# Designing a minibinder for a DUF4296 protein

The target is a DUF4296 domain-containing protein from Bacteroidota, and the sequence shown may be just one domain of it.

Target sequence: MITFLALTGGCISEKSEDKQITANDSLISLMVDIHLTEARLMQIRARGDNADTFAERLYDSLFEYHNCTRSSYELKLKALTANPEEYIQTYDSVIARIEQLKK

Starting binder, 91 residues: DEEEEEDEALRRFFREAFPELRRLAGNRRDFMRFLREFTRELSELEEEAEEEDEDDEERRRRVRRLKEAFREMIEAFISFYIGQKAADVLN

A model of the two together, with the target as the first chain:
Amino acid sequence: MITFLALTGGCISEKSEDKQITANDSLISLMVDIHLTEARLMQIRARGDNADTFAERLYDSLFEYHNCTRSSYELKLKALTANPEEYIQTYDSVIARIEQLKK
Amino acid sequence: DEEEEEDEALRRFFREAFPELRRLAGNRRDFMRFLREFTRELSELEEEAEEEDEDDEERRRRVRRLKEAFREMIEAFISFYIGQKAADVLN
């Protein structure tokens, strides 16, 4: 993992050789954190608070923690949606992980 | 025009699908089965459009718009389900 990420990770500005984007652990972990963050932002907005500036900083920290960029993630996600079965399977894994966190 | 009527029909379809989606939100297995069946319908539409009329550029554009609408709908369904589960974790 580290060897591949060192070649294609967020530190390198040209991530044209991202590992084939399929349902893998690093992408699934990122998607879990993104959706948890989105849910937290929804709760903040539902209370009537302003979450917009907060959201930007949260996403910046999130992508930094995962050693990738927003554009790199969006590219991976776009490639994933080109195959609906793979897309659905990936989200099944994301949901399963989120449900495990309830424990 | 025709494009506007198609968009309205898709919006109506979304409205009718959400009650059924809400019913499935409590069971991941049933929800995923629903999504796979829905995706299979989309693939069949793509195959029919490809077989019948490869030369009609207007039809190809219509099929592309339909595919994008289905994809957006699938994403909305997934986002709705995940949002509920993530909120449960945060409680």

The site is helical, spanning target residues His35 to Gln43 and Thr81 to Lys102, and the binder meets it with helices 2 and 3. All structures and changes in binding here come from computation, not experiment. Each step edits the binder and is compared with the working design, the best so far.

## Step 1: Ala86→Thr + Ala87→Gln

In helix 3, Ala86 rests on target Leu36, while Ala87 only grazes target Ala39 and Gln43. The pair of edits is predicted to strengthen binding and enters the working design.

Thr86 reaches target His35 and Ile98 as well as Leu36, and binder Ile82 also gains Ile98. Gln87 hydrogen-bonds to target Gln43 and the backbone of Ala39. The larger side chains probably fill unused space, though their contributions cannot be separated.

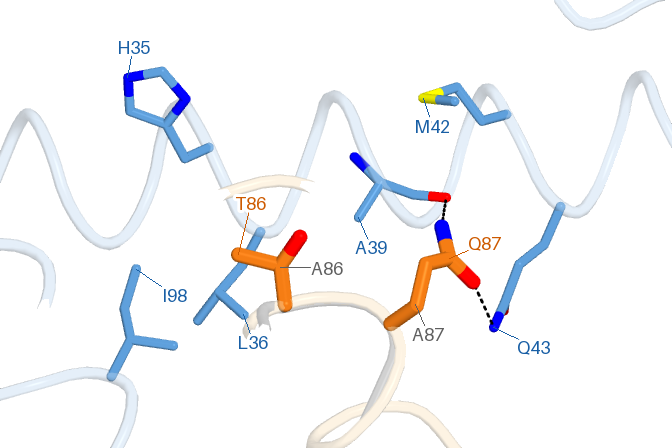
Ala86→Thr + Ala87→Gln near target His35, Leu36, Ala39, Gln43 and Ile98, with old side chains gray, new ones orange and target residues blue. In every panel, a dashed line is a polar contact in that particular model; the text follows the consensus of the predictions, so the two can differ.

## Step 2: Arg28→Glu + Leu35→Val + Val89→Ala + Leu90→Ile

In helix 2, Arg28 forms salt bridges with target Asp92 and Glu99, and Leu35 contacts target Ile88. In helix 3, Val89 touches target Leu36, Ile98, Leu101 and Lys102, and Leu90 touches target Ala39, Arg40 and Gln43. The modelled interaction gets much weaker.

No reliable complex emerges. Plausibly, Glu28 repels the target's carboxylates while the shorter hydrophobic side chains leave gaps.

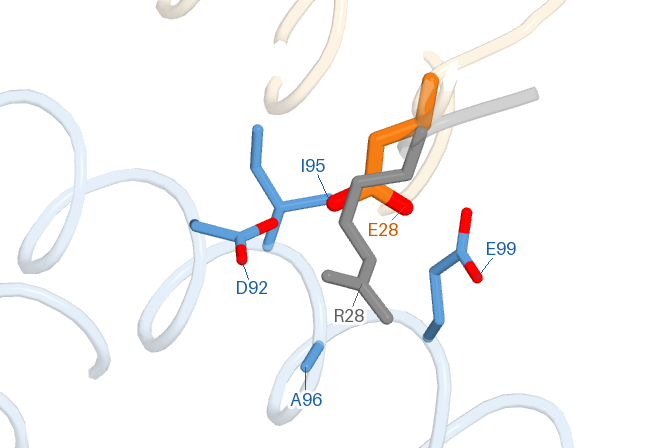
Arg28→Glu beside target Asp92, Ile95, Ala96 and Glu99.

## Step 3: Arg28→Ile + Met32→Tyr + Ile82→Gly + Lys85→Glu

Arg28 and Met32 both meet target Asp92. In helix 3, Ile82 sits against target His35, Tyr91, Ile95 and Ile98, and Lys85 against target Glu99. This variant underperforms badly in silico.

Its placement is uncertain. Glycine removes a central hydrophobic side chain and favors helices poorly, and Glu85 would face another acid, but no single cause is established.

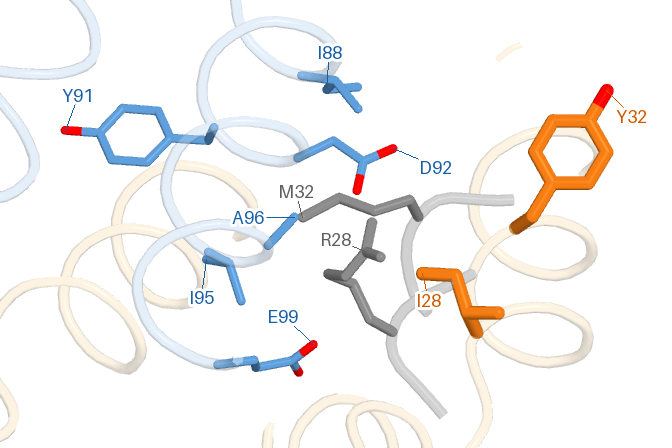
Arg28→Ile + Met32→Tyr, overlaid on the earlier design's pose, near target Ile88, Asp92, Ile95 and Glu99.

## Step 4: Tyr81→Phe

Tyr81, in helix 3, lies against target Ile95. Predicted binding is essentially unchanged, and tyrosine stays.

Phe81 keeps the same contact, suggesting that the hydroxyl adds little to the ring's packing.

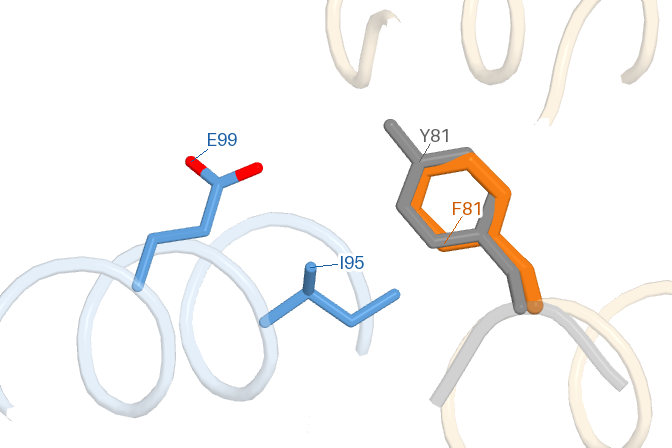
Tyr81→Phe beside target Ile95 and Glu99.

## Step 5: Lys85→Leu

Lys85 leans on target Glu99 without forming a salt bridge. The modelled interaction gets stronger, and the working design takes on Leu85.

Leucine keeps Glu99 and adds target Ile95 and Ile98. Binder Phe31 also gains Ile95, although Val89 loses target Leu36. A medium-sized aliphatic side chain appears to suit the two isoleucines better than a charged one.

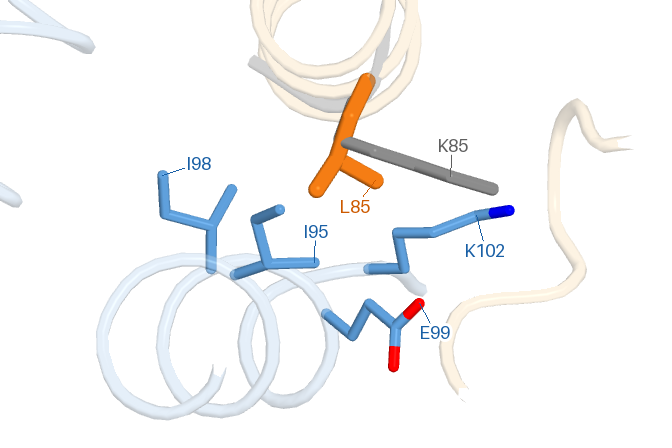
Lys85→Leu among target Ile95, Ile98, Glu99 and Lys102.

## Step 6: Met32→Tyr + Arg71→Asn

Met32 contacts target Asp92, and Arg71, in helix 3, hydrogen-bonds to the backbone of target Thr81. The edits are predicted to weaken binding sharply.

Tyr32 adds target Ile88, and Asn71 touches target Pro84 instead of Thr81. Binder Arg36 loses its salt bridge to Asp92, and Phe31 loses target Ile95. The bulky ring may disturb its neighbors, though either edit could contribute.

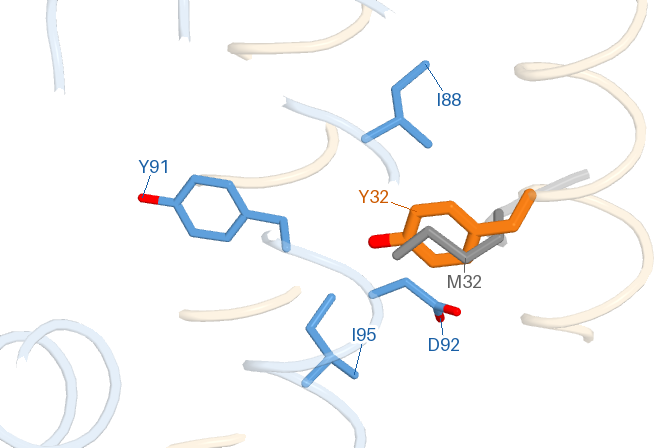
Met32→Tyr near target Ile88, Tyr91, Asp92 and Ile95.

## Step 7: Arg28→His + Met32→Val + Thr86→Val + Leu90→Pro

Arg28 and Met32 engage target Asp92, Thr86 touches target His35, Leu36 and Ile98, and Leu90 covers target Ala39, Arg40 and Gln43. In silico, the variant falls far behind the working design.

There is no dependable pose to inspect. Proline may distort the end of helix 3, and the shorter side chains in helix 2 may no longer reach their partners.

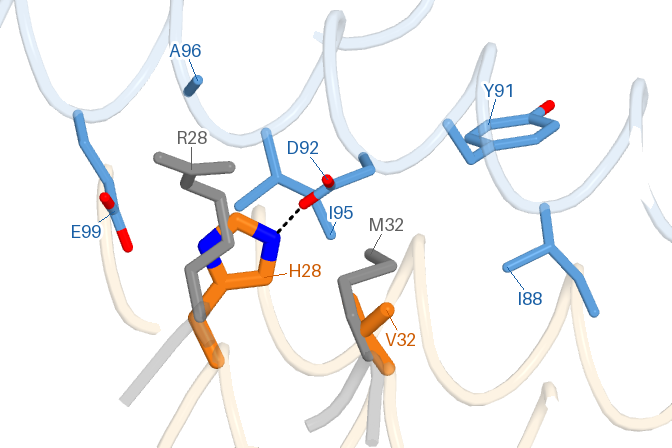
Arg28→His + Met32→Val facing target Asp92, Ile95, Ala96 and Glu99.

## Step 8: Arg28→Ile + Met32→His + Thr39→Val + Tyr81→Val

Arg28 and Met32 again start at target Asp92. Thr39, in helix 2, brushes target Pro84 and Ile88, and Tyr81 contacts target Ile95. A large loss of binding is predicted.

The binder finds no convincing position. Removing both the arginine and the ring may leave Ile95 poorly covered.

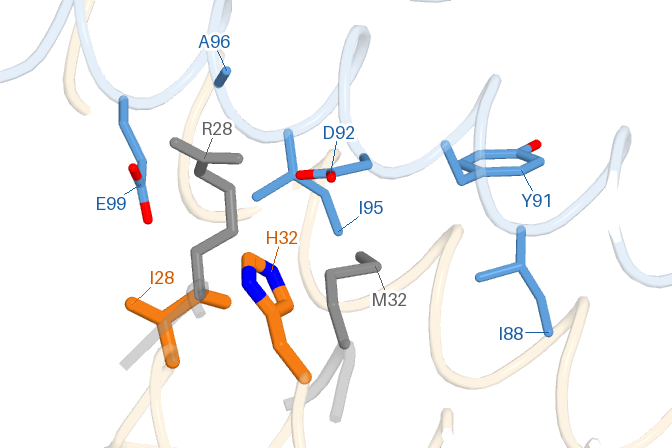
Arg28→Ile + Met32→His, superimposed on the earlier design's pose, near target Asp92, Ile95 and Glu99.

## Step 9: Glu75→Thr + Tyr81→Lys + Leu85→Ala + Val89→Lys

Along helix 3, Glu75 touches target Tyr87, Tyr81 and Leu85 share target Ile95, and Val89 meets target Ile98, Leu101 and Lys102. The modelled interaction becomes far weaker.

The complex cannot be modelled with confidence. Two lysines and an alanine probably make a poor partner for this largely nonpolar strip.

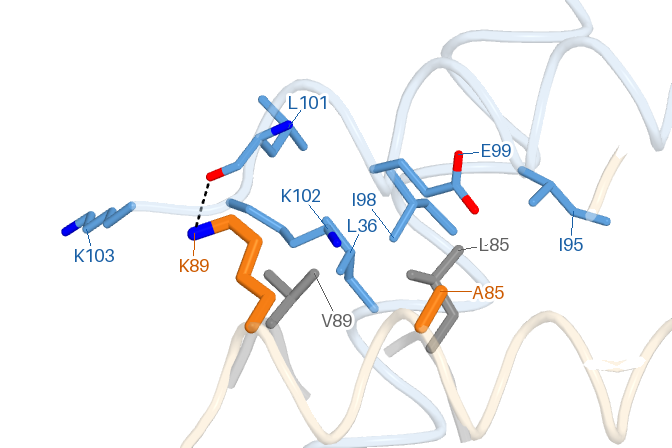
Leu85→Ala + Val89→Lys near target Ile95, Ile98, Leu101 and Lys102.

## Step 10: Arg28→Ile + Phe70→Tyr

Arg28 bridges to target Asp92 and Glu99 and lies across Ile95 and Ala96. Phe70, in helix 3, has no stable target contact. The variant performs about as well in silico, and the working design is retained.

Ile28 keeps only Ile95, and Tyr70 skims target Ile88. Some packing shifts elsewhere, and binder Arg29 takes over Ala96 and the salt bridge to Glu99. That substitution may explain why Arg28 is dispensable here.

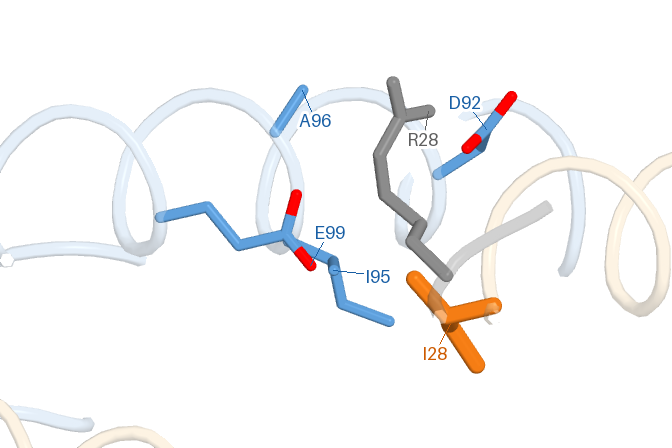
Arg28→Ile beside target Asp92, Ile95, Ala96 and Glu99.

## Step 11: Arg71→Glu + Glu75→Tyr + Leu85→Tyr + Gln87→Gly

Arg71 bonds to target Thr81, Glu75 contacts target Tyr87, Leu85 covers target Ile95, Ile98 and Glu99, and Gln87 bonds to target Ala39 and Gln43. Together, the edits are predicted to weaken binding greatly.

Glu71 gains a salt bridge to target Lys78, and Tyr75 a hydrogen bond to target Glu38. However, Tyr85 trades Ile95 for target Lys102, Gly87 makes no hydrogen bonds to the target, and binder Ile78 and Ile82 lose target Tyr87 and Tyr91, respectively. The new polar contacts apparently cannot offset these losses.

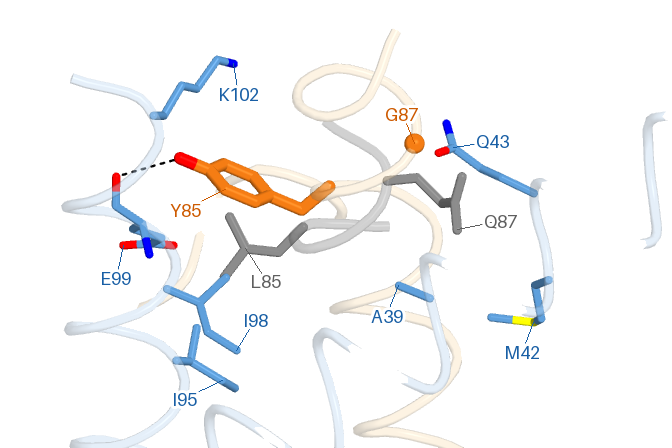
Leu85→Tyr + Gln87→Gly with target Ala39, Gln43, Ile95, Ile98 and Lys102.

## Step 12: Phe31→Pro + Met32→His

In helix 2, Phe31 touches target Ile95 and Met32 touches target Asp92. This pair underperforms by a wide margin in silico.

His32 hydrogen-bonds to Asp92 and reaches Ile95, but Pro31 makes no lasting contact. Binder Arg28 loses Ile95, Ala96 and its bridge to Asp92. Proline may bend the helix, and histidine may crowd the arginine.

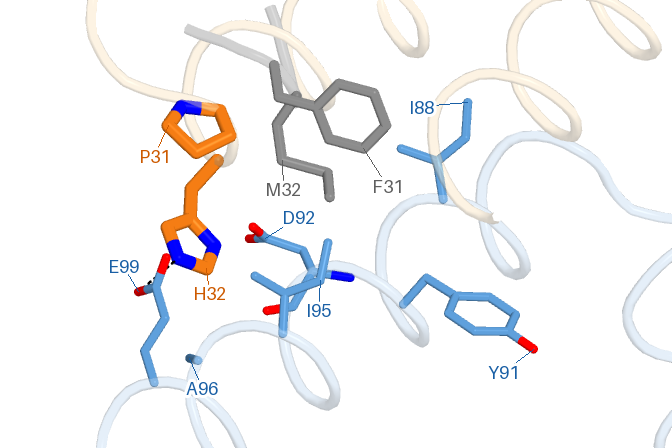
Phe31→Pro + Met32→His near target Asp92, Ile95 and Ala96.

## Step 13: Met32→Tyr

Met32, which lies against target Asp92, now changes alone. The modelled interaction gets much weaker.

Tyr32 adds target Ile88 and Ile95, while binder Phe31 loses Ile95 and Arg28 loses target Ala96. A rigid ring probably fits less well than flexible methionine. This edit alone could therefore account for the result of step 6.

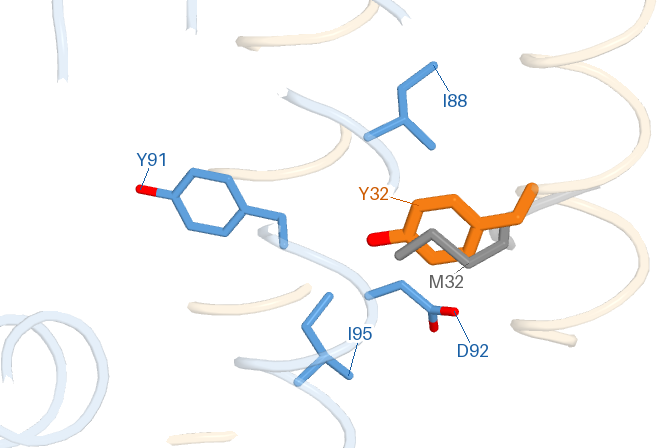
Met32→Tyr beside target Ile88, Tyr91, Asp92 and Ile95.

## Step 14: Leu35→Tyr + Arg36→Lys + Arg71→Lys + Leu90→Arg

Leu35 contacts target Ile88, and Arg36, also in helix 2, bonds to target Gln89 and Asp92. Arg71 meets target Thr81, and Leu90 meets target Ala39, Arg40 and Gln43. Predicted binding drops steeply.

No trustworthy pose results. Arg90 could repel target Arg40, and Tyr35 could be too bulky, but neither is tested alone.

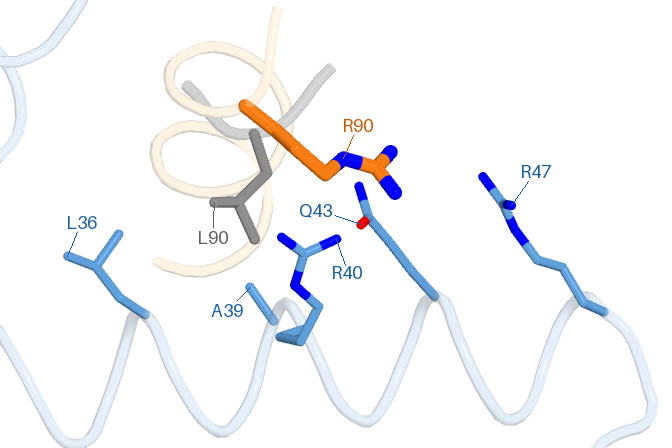
Leu90→Arg, laid over the earlier design's pose, near target Ala39, Arg40, Gln43 and Arg47.

## Step 15: Tyr81→Asn + Asp88→Leu

Tyr81 rests on target Ile95, while Asp88, late in helix 3, only just reaches target Lys102. The variant does far worse in silico.

Its binding mode is unresolved. Asparagine likely covers Ile95 less well than either ring tried here, and leucine removes a possible attraction to Lys102.

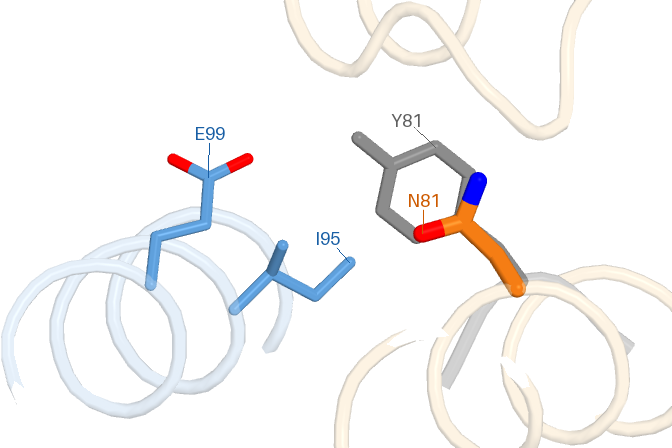
Tyr81→Asn beside target Ile95 and Glu99.

## Step 16: Glu6→Ala + Thr39→Asn + Arg71→Gln + Glu72→Phe

Glu6, in helix 1, and Glu72, in helix 3, have no persistent target contacts. Thr39 grazes target Pro84 and Ile88, and Arg71 bonds to the backbone of target Thr81. These edits are predicted to strengthen binding, and all are kept.

Asn39 settles against Ile88, and Gln71 touches Thr81 without the hydrogen bond. Ala6 and Phe72 remain off the interface. The contacts do not clearly explain the gain.

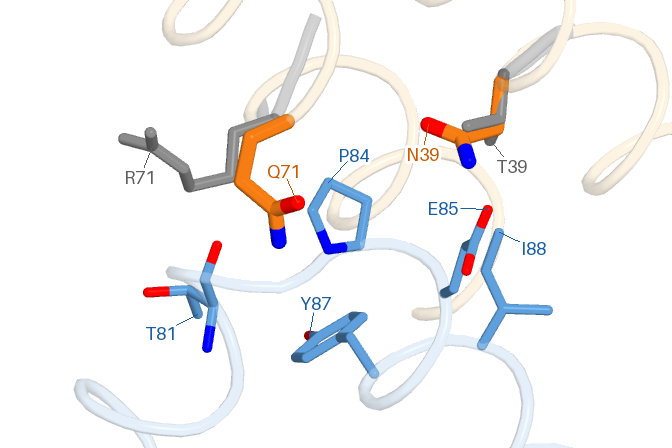
Thr39→Asn + Arg71→Gln near target Thr81, Pro84 and Ile88.

## The final design

The best design combines steps 1, 5 and 16. It far outperforms the start in silico, and its interface is predicted with confidence.

Final sequence: DEEEEADEALRRFFREAFPELRRLAGNRRDFMRFLREFNRELSELEEEAEEEDEDDEERRRRVRRLKEAFQFMIEAFISFYIGQLTQDVLN

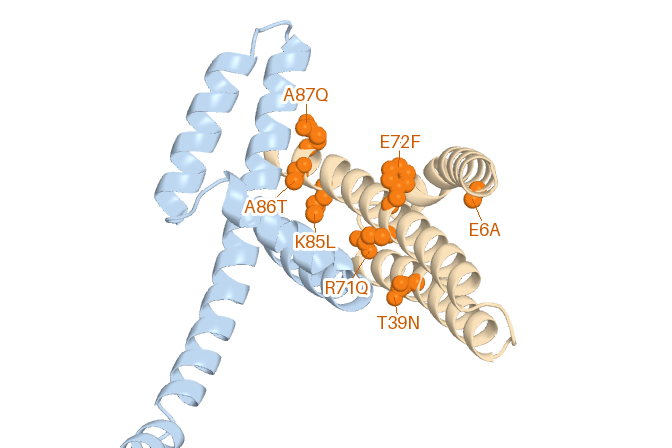
The final complex, with the target pale blue, the binder pale orange and side chains that differ from the start as orange spheres.

## What this target wants

The predictions favor a mostly hydrophobic face on binder helix 3. Ile74, Ile78 and Ile82 cover the surface around target Tyr87 and Tyr91, either Tyr or Phe at binder position 81 suits target Ile95, and Val89 and Leu90 extend the packing. Leucine at binder position 85, against target Ile95 and Ile98, is the only predicted gain traced to a single edit. Binder Thr86 and Gln87 are favored as a pair, adding packing and hydrogen bonds along target His35 to Gln43.

On binder helix 2, the models favor Phe31 and Leu35 against target Ile95 and Ile88, flexible methionine at position 32, and arginines facing target Asp92 and Glu99. Binder Arg29 may be able to stand in for Arg28.

The clearest thing to avoid is tyrosine at binder position 32. Combined edits also argue, less directly, against proline or glycine in the contacting helices, smaller or charged replacements on the hydrophobic face, and like charges placed opposite each other.